Side-chain requirements of a nanobody against an Smr domain-containing protein

The site on this Smr domain-containing protein, from an unclassified Chloroflexota bacterium, posed a mixed chemical problem. Nonpolar side chains on a helix and a neighbouring strand lay among carboxylates and loop backbone, so a binder had to cover greasy surface while replacing the hydrogen bonds that polar groups would otherwise make with water. All complexes described here were modelled, and the binding outcomes were predicted from them rather than measured.

Target sequence: MRRKQRSKTLPSVIRTGIYSSESAGLELDLHRLTIDEALPKVDQFLYDAYVSRVYSVRIVHGKGTGVLRSAVRGYLPQHHLVKSFRLAGREEGGVGVTIVKLVDK

Starting nanobody (VHH) sequence: QVQLVESGGGLVQAGGSLRLSCAASGRTLSTYIMGWFRQAQGKEREFVATIFWYSGSTYYTNSVKGRFTISRDDATNTVYLQMNSLKPEDTAIYYCAAKSLGRYGSVQRAEGYDYWGQGTQVTVSS

Predicted structure:
């Protein structure tokens, strides 16, 4: 899609929480889930985003021991709907969040 | 067309619970995403929760996670919002909304939604 990324003036909006669940296209929270619980939810989440024409999403996995984060990030390259992904910047939720870009149609 | 009618709002003390209902008519909801939004006096309408009808998947804004549960009943074309551990900050008019799958726009922003109910008031006193 064709999501035109918006504007160079975003710094103040970013600081007010533009990357919160309200400003993101869709957000999945995996806190307190086991890997076996989380990965099927990631799969469904990416499909939900894709069919609803949302091509930039947030996955909240937390910082913790890093086990859930590593499992999710190891899974994402295998998913056919994932174009790219990165850890969120400090003002985007930090390393407890992965931002995923989906293939657009 | 989809017509949405909310009910179940009212006055409740902090810590209490309410269950909102949104009855939908006019079409089968299988190709819709259903959402709850709320608007406090003087503020913009904000996302609360959503359910994808076809999959049953649910997503929530951070401030309600663990306290609110969105659900559906296929037989009655009804969406519910169970609100527990209510806080004065939850005081708002609550709106039910429907978004067609495939419509361009955010699931978590009001402008992505096609159909709206008239709203039901929830007031949480301290």
């Amino acid at each position: 899609m064709r999501r035109k990324q918006r504007s160079k003036t975003l710094p103040s909006v970013i600081r007010t929480g533009i990357y919160s669940s309200e400003s993101a296209g869709l957000e999945l929270d995996l806190h307190r889930l086991t890997i076996d619980e989380a990965l099927p939810k990631v799969d469904q989440f990416l499909y939900d985003a894709y069919v609803s024409r949302v091509y930039s999403v947030r996955i909240v996995h937390g910082k913790g021991t890093g086990v859930l984060r590593s499992a999710v990030r190891g899974y994402l390259p295998q998913h056919h709907l994932v174009k790219s992904f990165r850890l969120a910047g400090r003002e985007e939720g930090g390393v407890g969040v992965t931002i995923v870009k989906l293939v657009d149609k | 067309q989809v017509q949405l009618v909310e009910s179940g709002g009212g006055l409740v003390q902090a810590g209490g619970s309410l269950r909102l209902s949104c009855a939908a008519s006019g079409r089968t909801l299988s190709t819709y995403i259903m959402g709850w939004f709320r608007q406090a006096q003087g503020k913009e309408r904000e996302f609360v929760a959503t359910i994808f009808w076809y999959s049953g998947s649910t997503y929530y804004t951070n401030s309600v996670k663990g306290r609110f549960t969105i659900s559906r009943d296929d037989a009655t074309n009804t969406v519910y919002l169970q609100m527990n551990s209510l806080k004065p900050e939850d005081t708002a008019i609550y709106y039910c909304a429907a978004k067609s799958l495939g419509r361009y726009g955010s699931v978590q922003r009001a402008e992505g939604y096609d159909y709206w109910g008239q709203g039901t008031q929830v007031t949480v006193s301290s």

Residues are numbered sequentially along each chain, not by an antibody scheme. Initially, the binder's CDR2 loop surrounded target D48 with F52, Y54, S57 and Y59. CDR3 met target A24, G25, L26 and R53, while framework K65 formed salt bridges with target E27 and D29. Each variant was compared with the baseline, the best design so far, and its mutations were carried forward only if it replaced that baseline.

1. Y104V and Q108E, in CDR3, were predicted to diminish binding greatly. Y104 had rested against target R53 and Q108 against target L26, but the variant could not be placed reliably. Lost aromatic packing or a new carboxylate near target acids may have contributed.

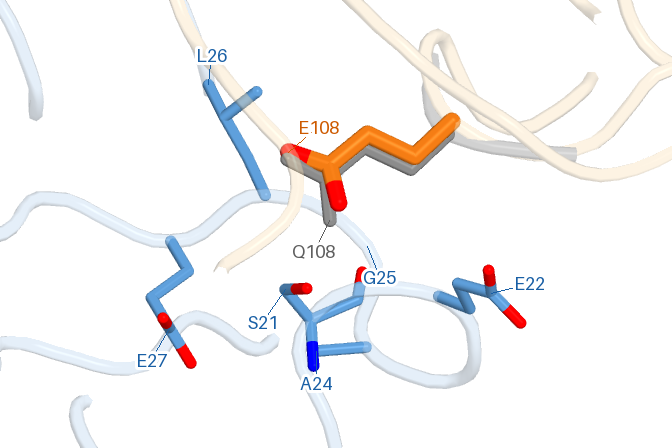
Q108E overlaid on the baseline pose near target E22, L26 and E27, with the old side chain gray, the new one orange and target residues blue. In every panel, a dashed line is a polar contact in that particular model; some don't hold up in repeat predictions, and the text doesn't count them.

2. With F52L in CDR2 and S106R in CDR3, predicted affinity fell sharply. F52 had covered target L26, D48 and S52, and S106 had hydrogen-bonded to the backbone of target A24 and G25. No dependable complex emerged, perhaps because leucine covered less surface or arginine could not fit where a small hydroxyl had.

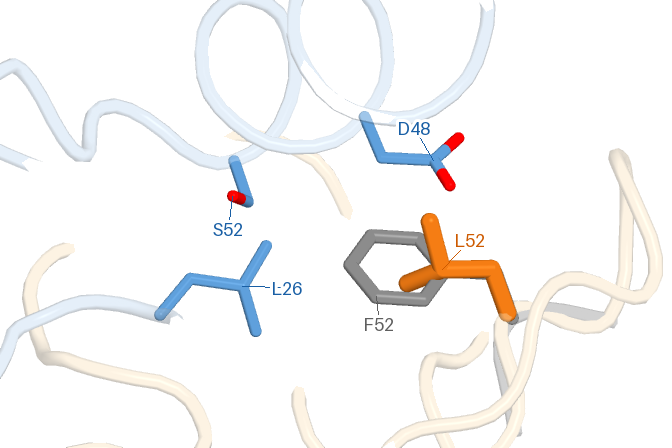
F52L overlaid on the baseline pose, beside target L26, D48 and S52.

3. The CDR3 mutations K99R, G102R and Y104N were predicted to boost binding, and became the baseline. K99 had only grazed target S52, whereas R99 hydrogen-bonded to its backbone. R102 kept a backbone bond to target R53 and added packing despite their like charges, while N104 exchanged packing on R53 for a hydrogen bond. The pose shifted, and binder Y59 reached target L28. No single mutation could be credited.

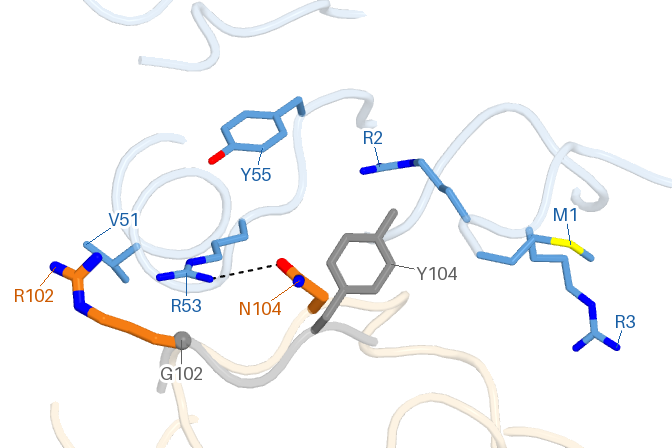
G102R and Y104N, with target residues including V51, R53 and Y55.

4. The predicted effect of Y54T, in CDR2, was strongly negative. Tyrosine had hydrogen-bonded to target Q44 and D48 and lain against Y47 and V51; threonine made no lasting contact, probably for lack of reach. The binder shifted, losing contacts from K65, R99 and L101 to target D29, S52 and V51, respectively.

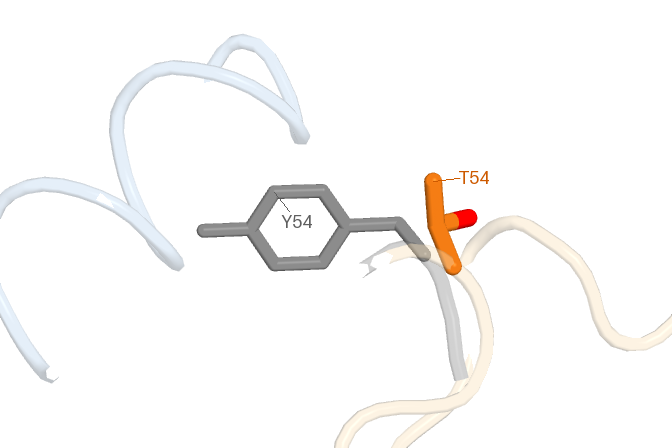
Y54T, with the baseline binder superimposed on the variant's pose.

5. Predicted affinity fell steeply with Y54W in CDR2 and R102V and V107Q in CDR3. The replaced residues had engaged the target helix, R53, and G25 and L26, respectively, and the variant had no credible placement. Tryptophan lacks tyrosine's hydroxyl and glutamine is a polar partner for leucine, but these possible costs were not separated.

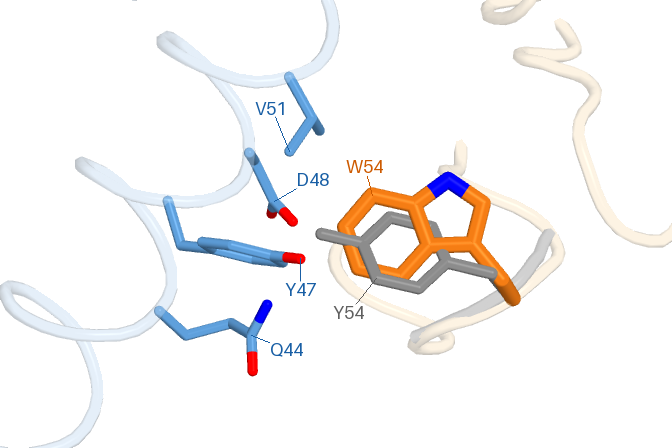
Y54W overlaid on the baseline pose, among target Q44, Y47, D48 and V51.

6. Y59W in CDR2 and R99W in CDR3 were predicted to diminish binding markedly. In a different pose, W59 still touched target L28 and F45 and added K41 and Q44, but lacked tyrosine's L26 contact and hydrogen bond to D48. W99 lay on target L26 instead of bonding to S52. Larger rings apparently did not compensate for those polar contacts.

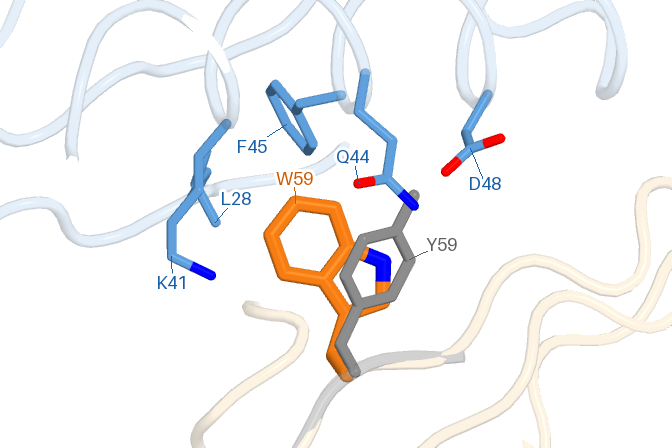
Y59W in the variant's pose, with target L28, K41, Q44, F45 and D48.

7. For N104R, G105A and Q108E, all in CDR3, the predicted effect was strongly negative. The binder sat differently: residue 104 left target R53 for the like-charged R58, and residue 108 left target L26 for a salt bridge with K41. Residue 105 made only glancing contacts before and after. The new ion pair seemingly did not repay the rearrangement.

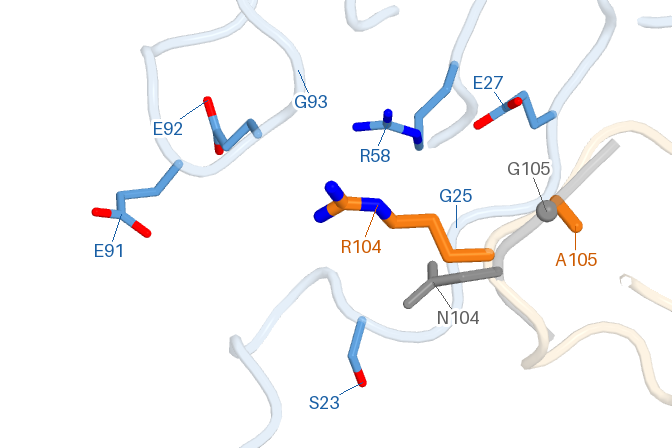
N104R and G105A in the variant's pose, near target G25, E27 and R58.

8. Predicted affinity fell with the CDR3 mutations R102S, V107F and R109E. S102 retained only the backbone bond to target R53. F107 kept target L26 and reached D48 but lost valine's backbone bond to G25, and residue 109 moved from target S21 to G25. Gains elsewhere, including a bond from binder N62 to target D29, apparently did not offset losses such as F52 on target L26 and Y54 on V51.

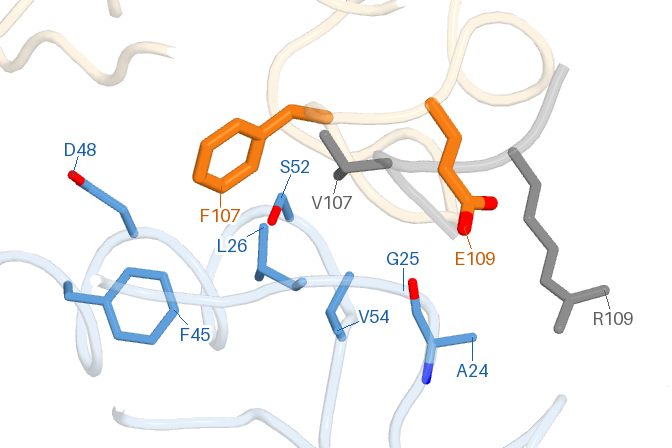
V107F and R109E, with target residues including G25, L26 and D48.

9. S55F, in CDR2, was predicted to diminish binding severely. Serine had hydrogen-bonded to target D48, and the variant gave no trustworthy pose. A phenyl ring cannot donate that bond and may also have crowded the helix.

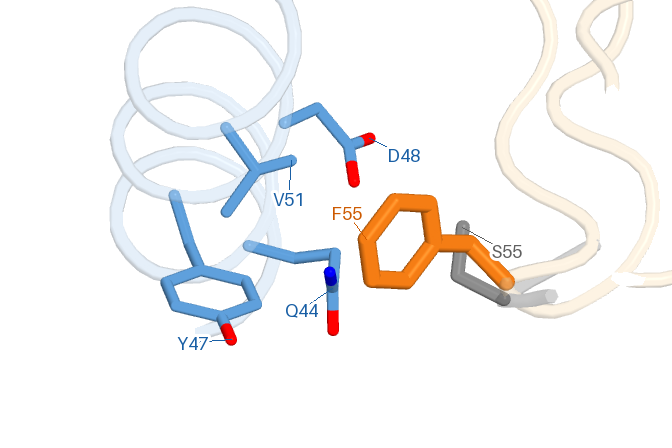
S55F overlaid on the baseline pose, near target Q44, Y47, D48 and V51.

10. The predicted effect of S57N in CDR2 with N104G in CDR3 was positive, and both entered the baseline. N57 kept the hydrogen bond to target D48 and added packing, although binder S55 lost its own bond there. G104 replaced asparagine's bond to target R53 with a backbone-to-backbone bond to S52, possibly because glycine let the loop approach more closely.

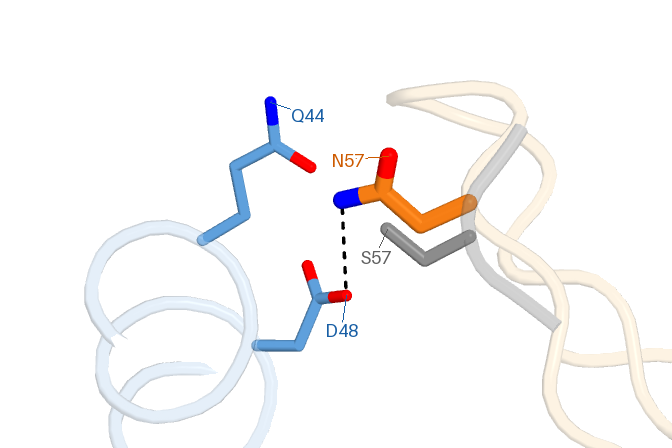
S57N beside target Q44 and D48.

11. With R99L and R102K in CDR3, predicted affinity fell greatly. In the changed pose, L99 merely brushed target L26, its side chain unable to reproduce arginine's bond to S52. K102 found no steady partner in place of target R53, so conserving that charge did not preserve the contact here.

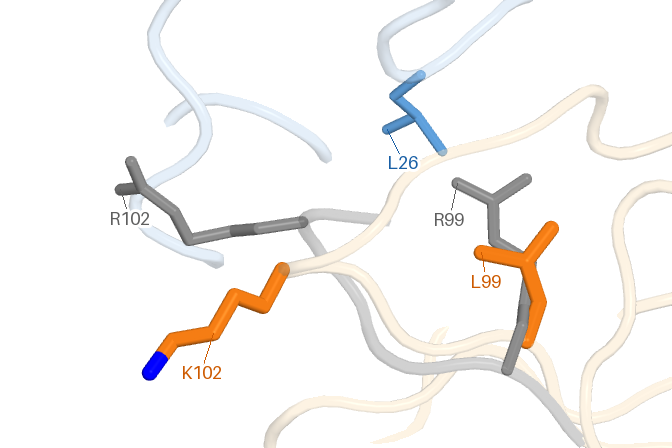
R99L and R102K in the variant's pose, with target L26.

12. L101H, in CDR3, had a strongly negative predicted effect. Leucine had packed against target V51, whereas histidine only skimmed V51 and S52. Binder S106 also lost its packing on target G25, and Q108 its bond to the E27 backbone. An aliphatic side chain probably suited the nonpolar V51 better.

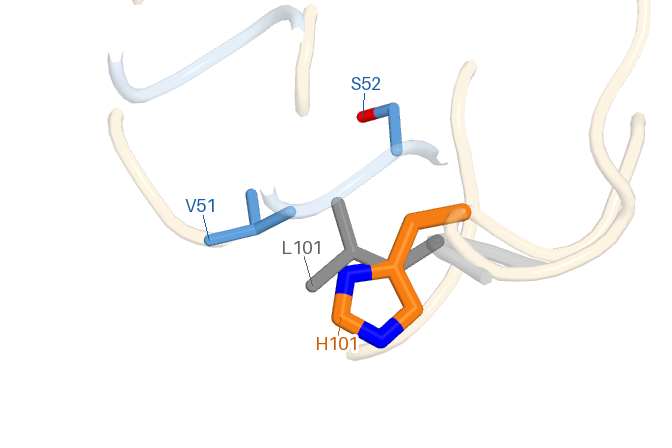
L101H beside target V51 and S52.

13. Together, L101R and R102K were predicted to diminish binding greatly. These CDR3 positions had contacted target V51 and R53, and no reliable arrangement replaced them. Placing a charge beside V51 was a plausible cost, though the lysine may have shared responsibility.

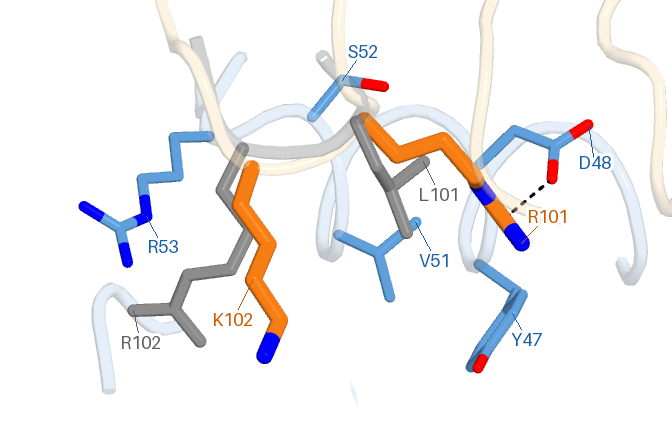
L101R and R102K, with target residues including V51, S52 and R53.

14. Predicted affinity fell sharply with G104F in CDR3. Glycine had bonded to the backbone of target S52, and the variant could not be positioned with confidence. A ring may have obstructed this close approach. The starting design had accommodated tyrosine here, however, so any such restriction probably depended on the surrounding loop.

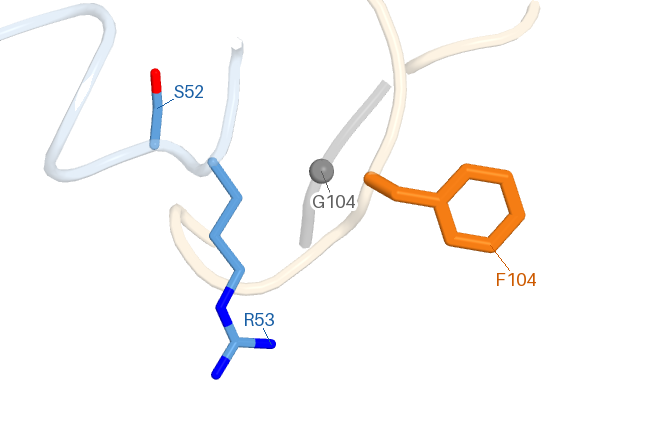
G104F overlaid on the baseline pose, beside target S52 and R53.

15. N57R in CDR2, with R102G and Q108K in CDR3, had a strongly negative predicted effect. N57 had bonded to target D48, R102 to R53, and Q108 to the E27 backbone. Cations near target acids might have seemed complementary, but no convincing complex formed in the model, leaving the cause unresolved.

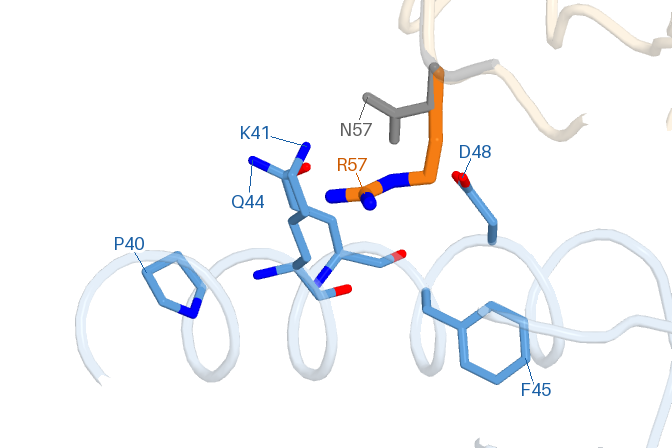
N57R overlaid on the baseline pose, near target K41, Q44, F45 and D48.

16. The CDR3 pair R102S and G104L was predicted to diminish binding severely. The baseline residues had held target R53 and S52, whereas the variant's placement was uncertain. Serine offers little packing surface, and leucine may have hindered the backbone approach available to glycine.

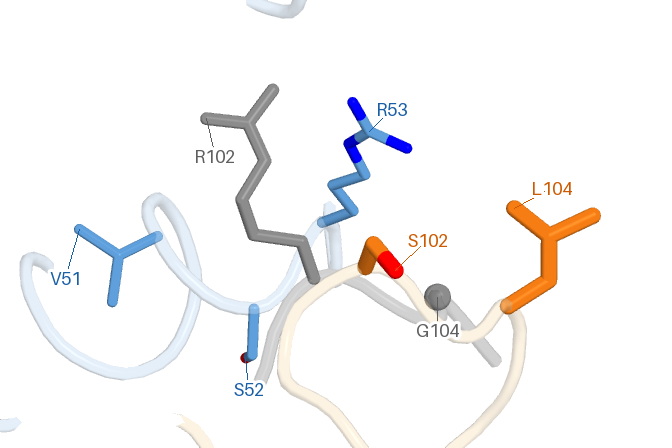
R102S and G104L overlaid on the baseline pose, near target V51, S52 and R53.

17. Predicted affinity rose with the CDR2 reversion N57S, which was retained. Serine gave up asparagine's packing but kept the hydrogen bond to target D48, and in the shifted pose binder S55 regained its bond too. The smaller residue probably let both hydroxyls reach the carboxylate. This also implied that N104G had supplied the gain in variant 10.

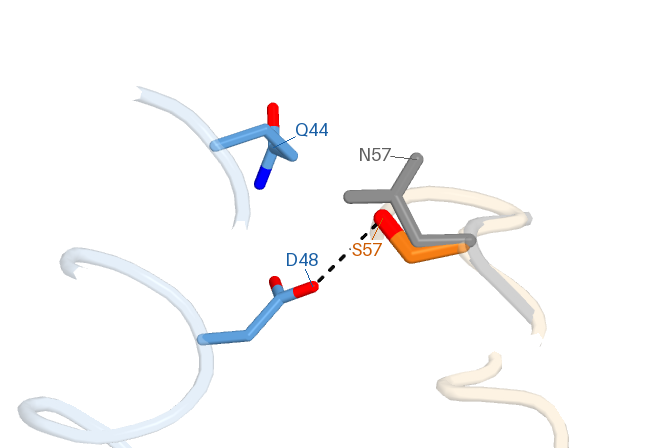
N57S in the variant's pose, beside target Q44 and D48.

Variant 17 was the best design overall. It differed from the start by K99R, G102R and Y104G, and had a confidently modelled interface and much higher predicted affinity.

Final sequence: QVQLVESGGGLVQAGGSLRLSCAASGRTLSTYIMGWFRQAQGKEREFVATIFWYSGSTYYTNSVKGRFTISRDDATNTVYLQMNSLKPEDTAIYYCAARSLRRGGSVQRAEGYDYWGQGTQVTVSS

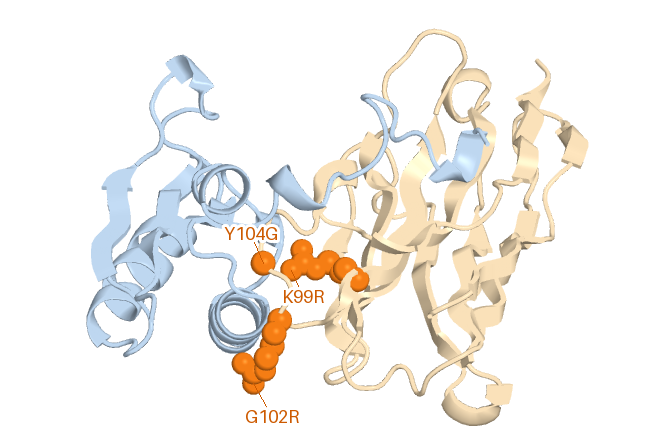
The final complex, with the target pale blue, the binder pale orange and side chains that differ from the start as orange spheres.

Taken together, the predictions favoured a cluster of neutral hydrogen-bond donors around target D48: small serines at binder positions 55 and 57, and tyrosines at 54 and 59 whose rings also covered nonpolar surface. They favoured leucine at 101 against target V51, and retained F52, V107 and Q108 over target L26, with K65 paired to D29. Along the target backbone, the preferred design used S106, V107 and Q108 at G25 and E27, glycine at 104 and arginine at 99 at S52, and arginine at 102 against R53. The evidence was most direct for positions 54, 55, 57, 101 and 104, since the others changed only in combination or not at all. The predictions argued against shortening Y54, adding bulk at 55 or at 104 in the final loop, placing polar groups at 101, and trading established hydrogen bonds for larger rings or seemingly complementary charges.